User: The target is a bacterial DinB superfamily protein: MASSLIGVLKILFTRDLTKLREEISRYENEENLWRVAPGTTNSGGNLCLHLIGNLNTYIAAEFGGTGYVRDRAHEFAGKDIPVAELLVMIDRTIVDVNKGLDEVAEEQLLQDYPQLVFAEKTTTEYFLVHLAGHLSYHLGQINYHRRMLEAG
The starting minibinder is: GTVRWSGEVVKNFLEILKPPPSPETEGLRRLLERFLARDPDDDAIFEVPAEAAEAIARFVAENI

The two are predicted to dock like this:
């Protein structure tokens, strides 16, 4: 069997990025995407940009060679990007993440992820699982951001 | 206690802490900036207070 972990991760990233796409499209008032809800630090729109930047950096560029250059400052300072543009970016991210994961050989999973992201290097499999959890974590924040700001 | 972080780690974490600026992270950011001001070499080793290191690592895990 090719890799059950990579196969599982492709399913989970596609599932959750598709959910992100749906969450972004469900904001009835597009201005709400860019509001910071009370008691929080980031809007749903900025968390969306952050997830796009995170996955394009750590999966698509690292393994898929897309040439993506991250602008982390813009992920948190950007605003008023049309929903249609965000949806295009998400659709592209789904494609490029899957292509990047296809380039990860099974033996690479137990080797160090190439970048030093945390205080010490981790295995590639640990870091990929972390990224899946990171996507799910922020997706939950976006879901509640939308619900709280559009409750009515 | 303290934990030991290389200059490379400190630089990487500083990039995560900068945007967006917040009162929550400002003290942690300034701490790392002071370390790099003393020695900007990637191979430098810094003794980071354990509570600060824990807070930074938690922030990094959530915000990379």
């Amino acid at each position: 069997m090719a890799s059950s972990l990579i196969g599982v991760l492709k399913i989970l990233f596609t599932r959750d990025l598709t959910k992100l796409r749906e969450e972004i499209s469900r904001y009835e008032n597009e201005e709400n995407l860019w509001r910071v809800a009370p008691g929080t630090t980031n809007s749903g729109g900025n968390l969306c940009l952050h997830l796009i930047g995170n996955l394009n950096t750590y999966i698509a560029a690292e393994f898929g060679g897309t040439g993506y250059v991250r602008d982390r400052a813009h992920e948190f300072a950007g605003k008023d990007i049309p929903v249609a543009e965000l949806l295009v970016m998400i659709d592209r991210t789904i494609v490029d993440v899957n292509k990047g994961l296809d380039e990860v050989a099974e033996e690479q999973l137990l080797q160090d992820y190439p970048q030093l992201v945390f205080a010490e290097k981790t295995t590639t499999e640990y870091f990929l699982v972390h990224l899946a959890g990171h996507l799910s974590y922020h997706l939950g924040q976006i879901n509640y951001h939308r619900r709280m700001l559009e409750a009515g | 206690g303290t934990v030991r972080w290389s200059g490379e780690v400190v630089k990487n974490f500083l990039e995560i802490l900068k945007p967006p600026p917040s009162p929550e992270t400002e003290g942690l950011r300034r701490l790392l900036e002071r370390f790099l001001a003393r020695d900007p070499d990637d191979d430098a080793i810094f003794e980071v207070p354990a509570e600060a290191a824990e807070a930074i690592a938690r922030f990094v895990a959530e915000n990379i």
How does it sit?

Model: The binder's Trp5 and first helix lie against the target's Leu116–Ala119 loop, while its Ile16 and Pro20 reach target Arg72 and Phe76. Its C-terminal end sits near the target's His130, His134 and His138. All structures and outcomes here are computed, with no experimental check.

User: The first round makes E8I, F13R and I16W in the binder. Glu8 rests on target Leu116, Phe13 on Phe118 and Ala119, and Ile16 on Arg72. My colleague expects weaker binding than the baseline, our best design so far. Do the predictions agree?

Model: Yes, predicted binding is far weaker, with no reliable placement. Arginine may suit that nonpolar patch poorly, though any of the mutations could be responsible.

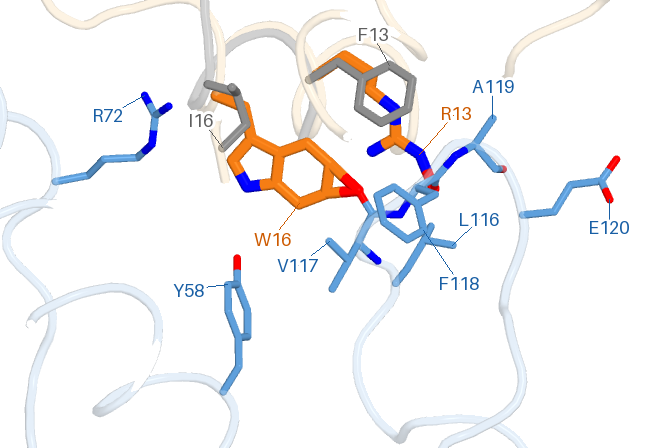
F13R and I16W near target Arg72, Phe118 and Ala119, with old side chains gray, new ones orange and target residues blue. Each close-up shows one of several predicted models, with close polar atoms joined by dashes; the text counts only contacts that most of the models share.

User: Next come E8F, E15L and E62P. Glu8 touches target Leu116, Glu15 grazes Arg72, and Glu62 leans on Tyr137 while its backbone hydrogen-bonds to His134 and His138. Does predicted affinity fall?

Model: Yes, sharply, and the binder's position becomes uncertain. Proline could distort the helix end that presents those backbone bonds.

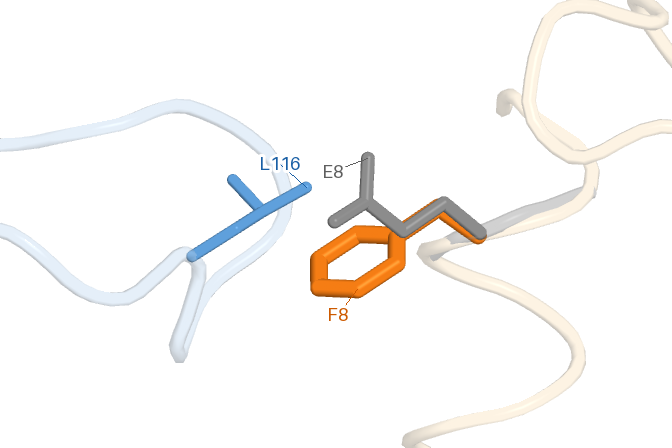
E8F beside target Leu116, overlaid on the baseline pose.

User: Now E62S and N63Y. Glu62 meets target Tyr137 and those histidines, while Asn63 bonds to Arg72 through its backbone. True or false: these should favor binding.

Model: True, predicted binding improves, and this becomes the baseline. Ser62 loses Tyr137 but keeps the backbone bonds. Tyr63 retains the Arg72 bond, lies against target Phe76 and His138, and hydrogen-bonds to Asn42. Its ring and hydroxyl probably explain the gain, though neither mutation is tested alone.

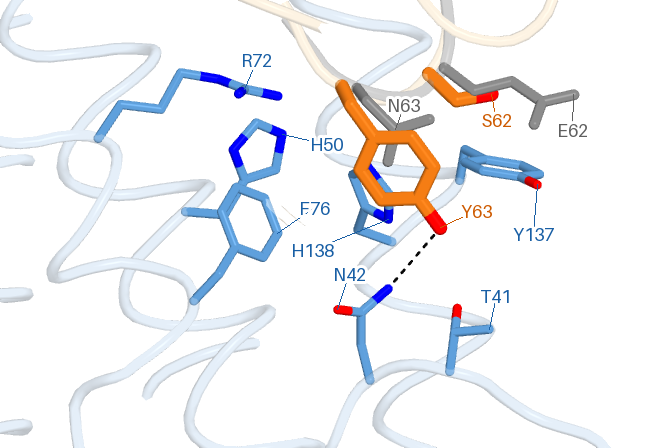
N63Y and E62S near target Asn42, Phe76, Tyr137 and His138.

User: E8W and F13L replace residues touching target Leu116 and Phe118–Ala119, respectively. Is my colleague right to expect poorer binding?

Model: Yes, far poorer in the prediction, which finds no convincing arrangement. Tryptophan may crowd the loop, or leucine may cover it less well than a flat ring.

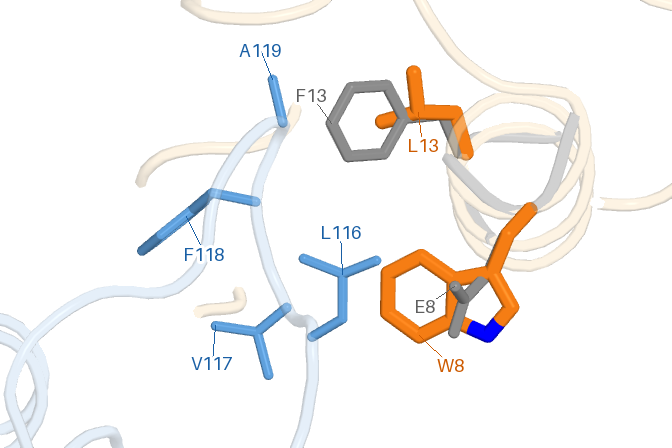
E8W and F13L along target Leu116–Ala119, overlaid on the baseline pose.

User: Take A61K, Y63I and I64M. Ala61 brushes target Phe118, His130 and His134. Tyr63 touches Asn42, Arg72, Phe76 and His138. Ile64 contacts Tyr58 and Val117, with backbone bonds to Asn54 and Arg70. Is affinity expected to drop?

Model: Yes, greatly, and no dependable pose emerges. Losing tyrosine's ring and hydroxyl is one plausible cause.

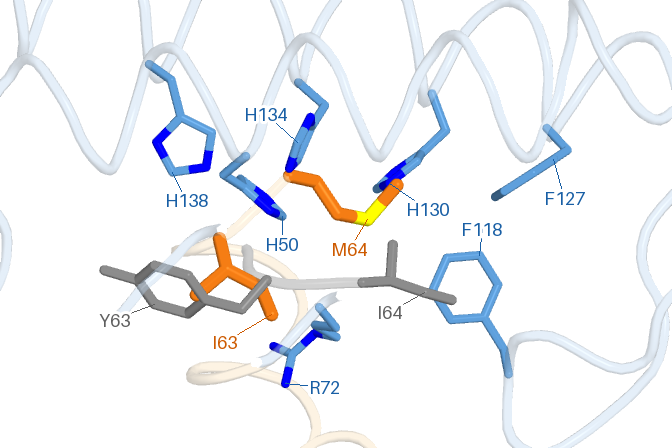
I64M and Y63I near target Phe118, His134 and His138, overlaid on the baseline pose.

User: With N12K and Y63W, the old Asn12 hydrogen-bonds to the backbone of target Leu116, and Tyr63 to Asn42. True or false: the pair should help binding.

Model: False, predicted binding is much worse. Lys12 keeps the Leu116 bond. Trp63 loses the Asn42 bond but adds contact with target Leu47 and His50. These contacts do not explain so large a loss.

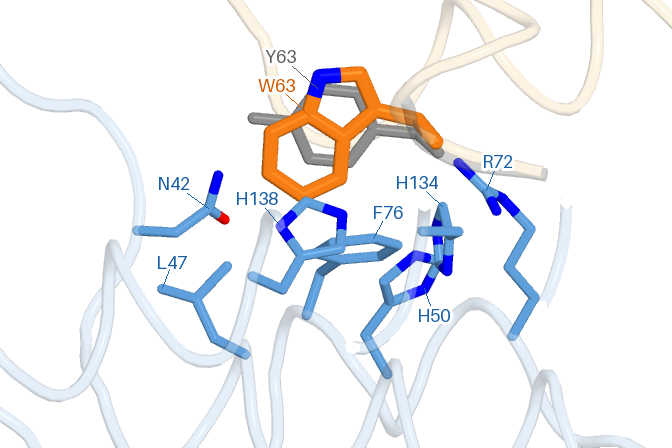
Y63W among target Asn42, Leu47, His50 and Phe76.

User: N12F and I64M replace the asparagine bonded to target Leu116 and the isoleucine against Tyr58 and Val117. My colleague expects weaker binding. Your view?

Model: The prediction agrees by a wide margin and cannot place the binder reliably. Phenylalanine's side chain cannot make Asn12's hydrogen bond, though methionine may also contribute.

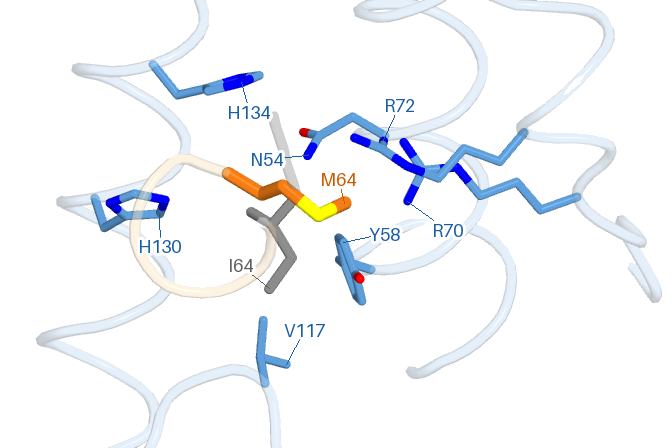
I64M near target Asn54, Tyr58 and Val117.

User: What about E8A, A61R and Y63V? Glu8 meets target Leu116, Ala61 skims Phe118, His130 and His134, and Tyr63 lies against Phe76 and His138. Do they lower predicted affinity?

Model: Yes, heavily, leaving the pose unresolved. Valine probably cannot span tyrosine's site, and arginine may be too large for position 61.

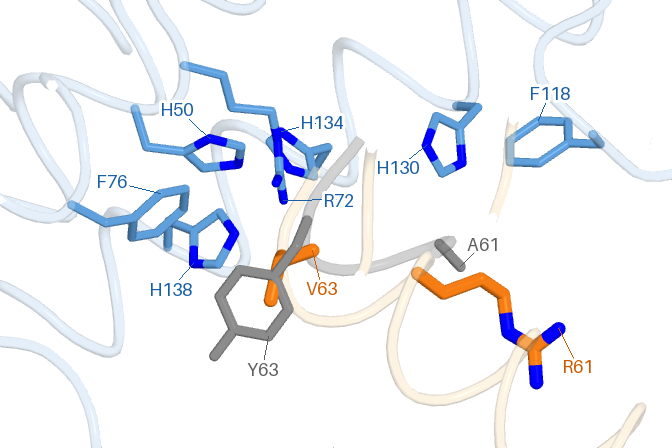
Y63V and A61R near target Phe76, His130 and His138, overlaid on the baseline pose.

User: Consider F13T, E15M and I16T. Phe13 covers target Phe118 and Ala119, Glu15 grazes Arg72, and Ile16 rests on it. True or false: binding should benefit.

Model: False, it is predicted to suffer greatly, with no trustworthy placement. The threonines offer less nonpolar surface and may destabilize the helix.

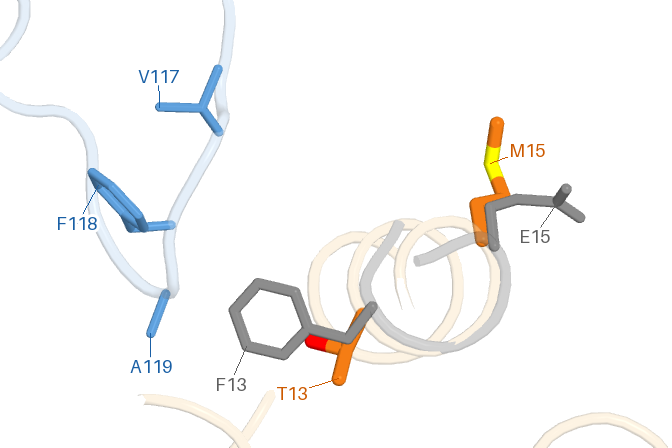
E15M and F13T near target Val117–Ala119, overlaid on the baseline pose.

User: This round has P19Y, F59N and Y63W. Pro19 touches target Ala73 and bonds to Arg72 through its backbone, Phe59 brushes Arg72, and Tyr63 bonds to Asn42. Is my colleague right to expect poorer binding?

Model: No, predicted binding is comparable, so the baseline stays. Tyr19 adds target Phe76, Asn59 makes no lasting contact, and Trp63 trades Asn42 for Leu47 and His50. Tryptophan is tolerated here, which casts suspicion on N12K in the earlier pairing.

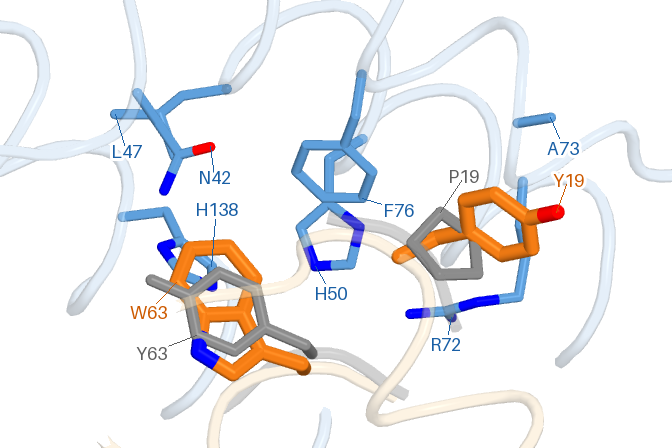
Y63W and P19Y near target Leu47, His50, Ala73 and Phe76.

User: Next are I16V, P19E and T25N. Ile16 and Pro19 both make backbone bonds to target Arg72, while Thr25 has no persistent contact. Does computed affinity decline?

Model: No, it stays about level, and the baseline stands. Both backbone bonds go, but Val16 still touches Arg72, and Glu19 lies along Arg72, Ala73 and Phe76, perhaps compensating. Asn25 remains outside the interface.

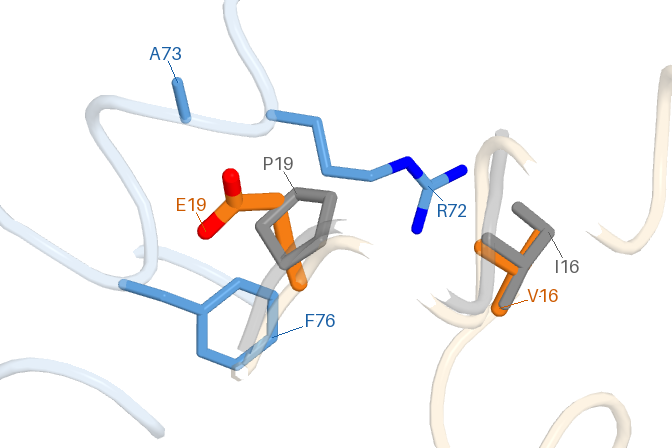
P19E and I16V beside target Arg72, Ala73 and Phe76.

User: Now V9A, P19H and S62E. Val9 touches target Ala119, Pro19 meets Arg72 and Ala73, and Ser62's backbone bonds to His134 and His138. True or false: these should favor binding.

Model: True, predicted binding strengthens, and all three carry forward. Ala9 only skims the target loop, while His19 adds Phe76. Glu62 keeps the backbone bonds and also rests against and hydrogen-bonds to Tyr137, plausibly thanks to its longer reach. The credit cannot be divided.

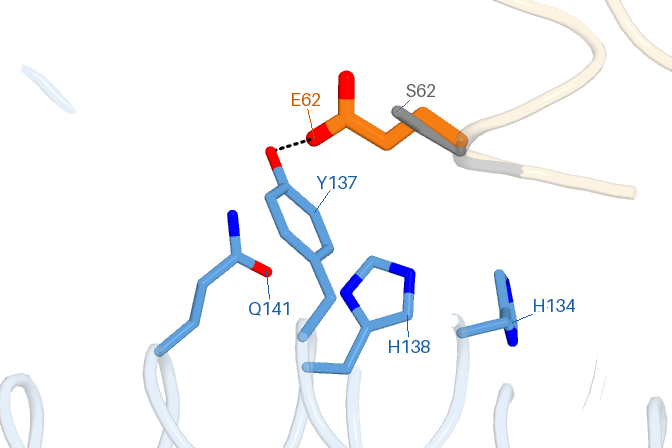
S62E near target His134, Tyr137 and His138.

User: W5F, E62N and I64W alter residues touching target Ala119, Tyr137 and Tyr58, respectively. My colleague expects a weaker binder. Do you?

Model: Yes, far weaker as modelled, with no settled pose. Asparagine may fall short of Tyr137, or tryptophan may overfill the site at 64.

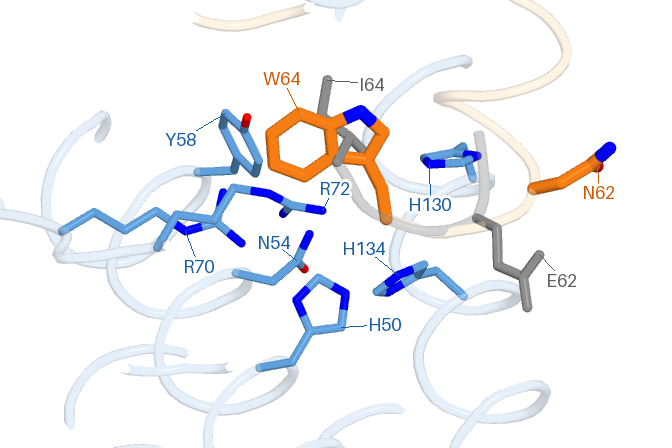
I64W and E62N near target Tyr58, His130 and His134.

User: Take A9Q, F13Y and A61M. Ala9 skims the target loop, Phe13 covers its Phe118 and Ala119, and Ala61's backbone bonds to His130. Is affinity predicted to fall?

Model: Yes, steeply. Gln9 and Tyr13 hydrogen-bond to the loop's backbone and Met61 touches Phe118, but binder Glu8 and Asn12 lose their hold on target Leu116. The new polar groups may shift the helix along a surface better suited to nonpolar packing.

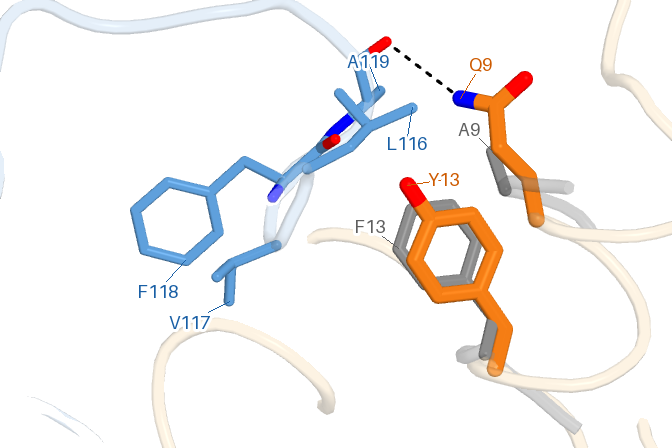
F13Y and A9Q along target Leu116–Ala119.

User: Then E8D, F13Y and E15D. Glu8 touches target Leu116, Phe13 covers Phe118 and Ala119, and Glu15 grazes Arg72. True or false: binding should improve.

Model: False, predicted binding is much weaker. Asp15 gains a salt bridge to Arg72 and Tyr13 bonds to Phe118's backbone, but Asp8 loses contact and Asn12's bond disappears again. That bond goes in both Tyr13 variants, suggesting the hydroxyl disturbs the fit.

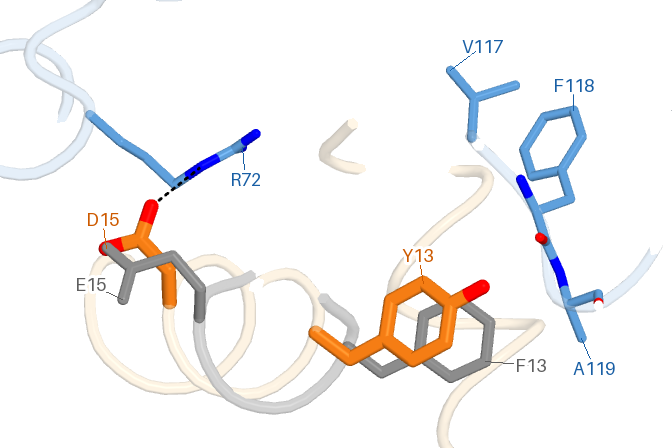
F13Y and E15D near target Arg72 and Phe118.

User: Now A9V, I16V and I64F. Ala9 skims the target loop, Ile16 rests on Arg72, and Ile64 contacts Tyr58 and Val117. Is my colleague right to expect poorer binding?

Model: No, predicted binding is stronger, giving a new baseline. Val9 sits against target Leu116 and Ala119, and Val16 keeps Arg72, although binder His19 loses Phe76. Phe64 nestles among Tyr58, Val117, Phe118, Phe127, His130, Leu131 and His134. Filling that aromatic-rich pocket is the likeliest benefit, though it is not isolated.

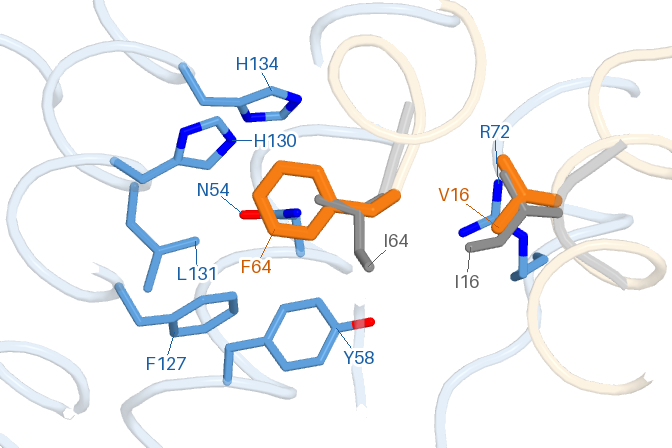
I64F and I16V near target Tyr58, Arg72, Phe127 and His134.

User: With E15Q and V16I, the old Glu15 grazes target Arg72 and Val16 rests on it. Do they reduce predicted affinity?

Model: Yes, so the baseline stays. The contacts hardly change and leave the loss unexplained. Removing a negative charge near arginine, or adding bulk at 16, might matter.

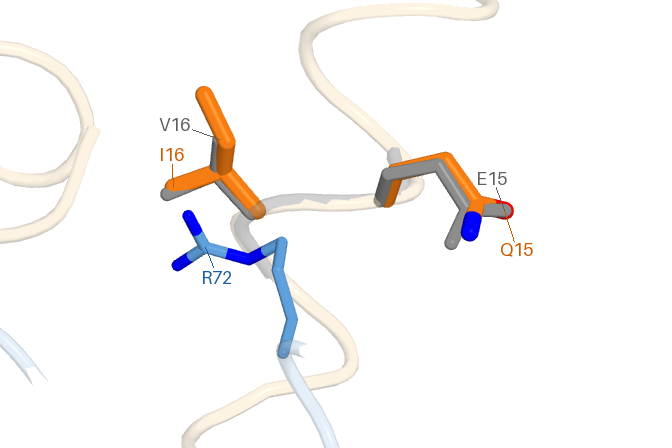
V16I and E15Q beside target Arg72.

User: Which design comes out best, and what does this target want?

Model: The best carries I16V, P19H, N63Y and I64F: GTVRWSGEVVKNFLEVLKHPPSPETEGLRRLLERFLARDPDDDAIFEVPAEAAEAIARFVAEYF
It is predicted to bind far better than the start, with a confidently modelled interface.

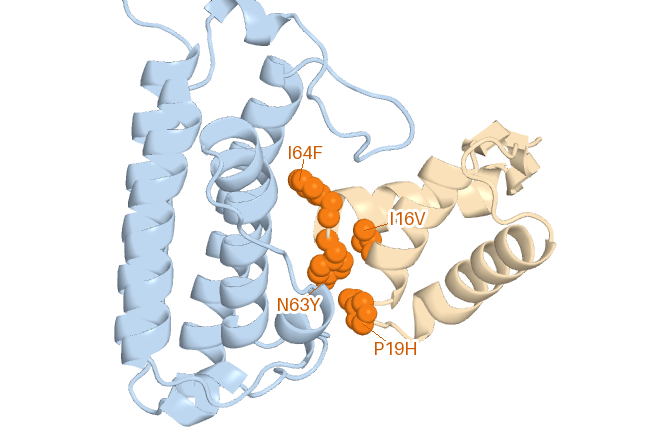
The final complex, with the target pale blue, the binder pale orange and side chains that differ from the start as orange spheres.

Because the mutations come in groups, preferences at single positions are inferences. At the binder's C-terminus, the predictions favor phenylalanine at 64 for the pocket around target Tyr58 and Phe127, and an aromatic at 63, preferably tyrosine reaching Asn42. Glutamate at 62 adds a hold on Tyr137 to its backbone bonds with His134 and His138.

Along the target's Leu116–Ala119 loop, they favor keeping the binder's Trp5, Glu8, Asn12 and Phe13, with a small nonpolar residue at 9. Near target Arg72, binder Glu15 and Val16 work well together, while position 19 accepts varied side chains.

They disfavor combinations that replace Glu8, Asn12 or Phe13, enlarge Ala61, or put aliphatic residues at 63, proline at 62, or methionine or tryptophan at 64. Extra polar contacts appear to be a poor trade when they cost the first helix its hold on target Leu116.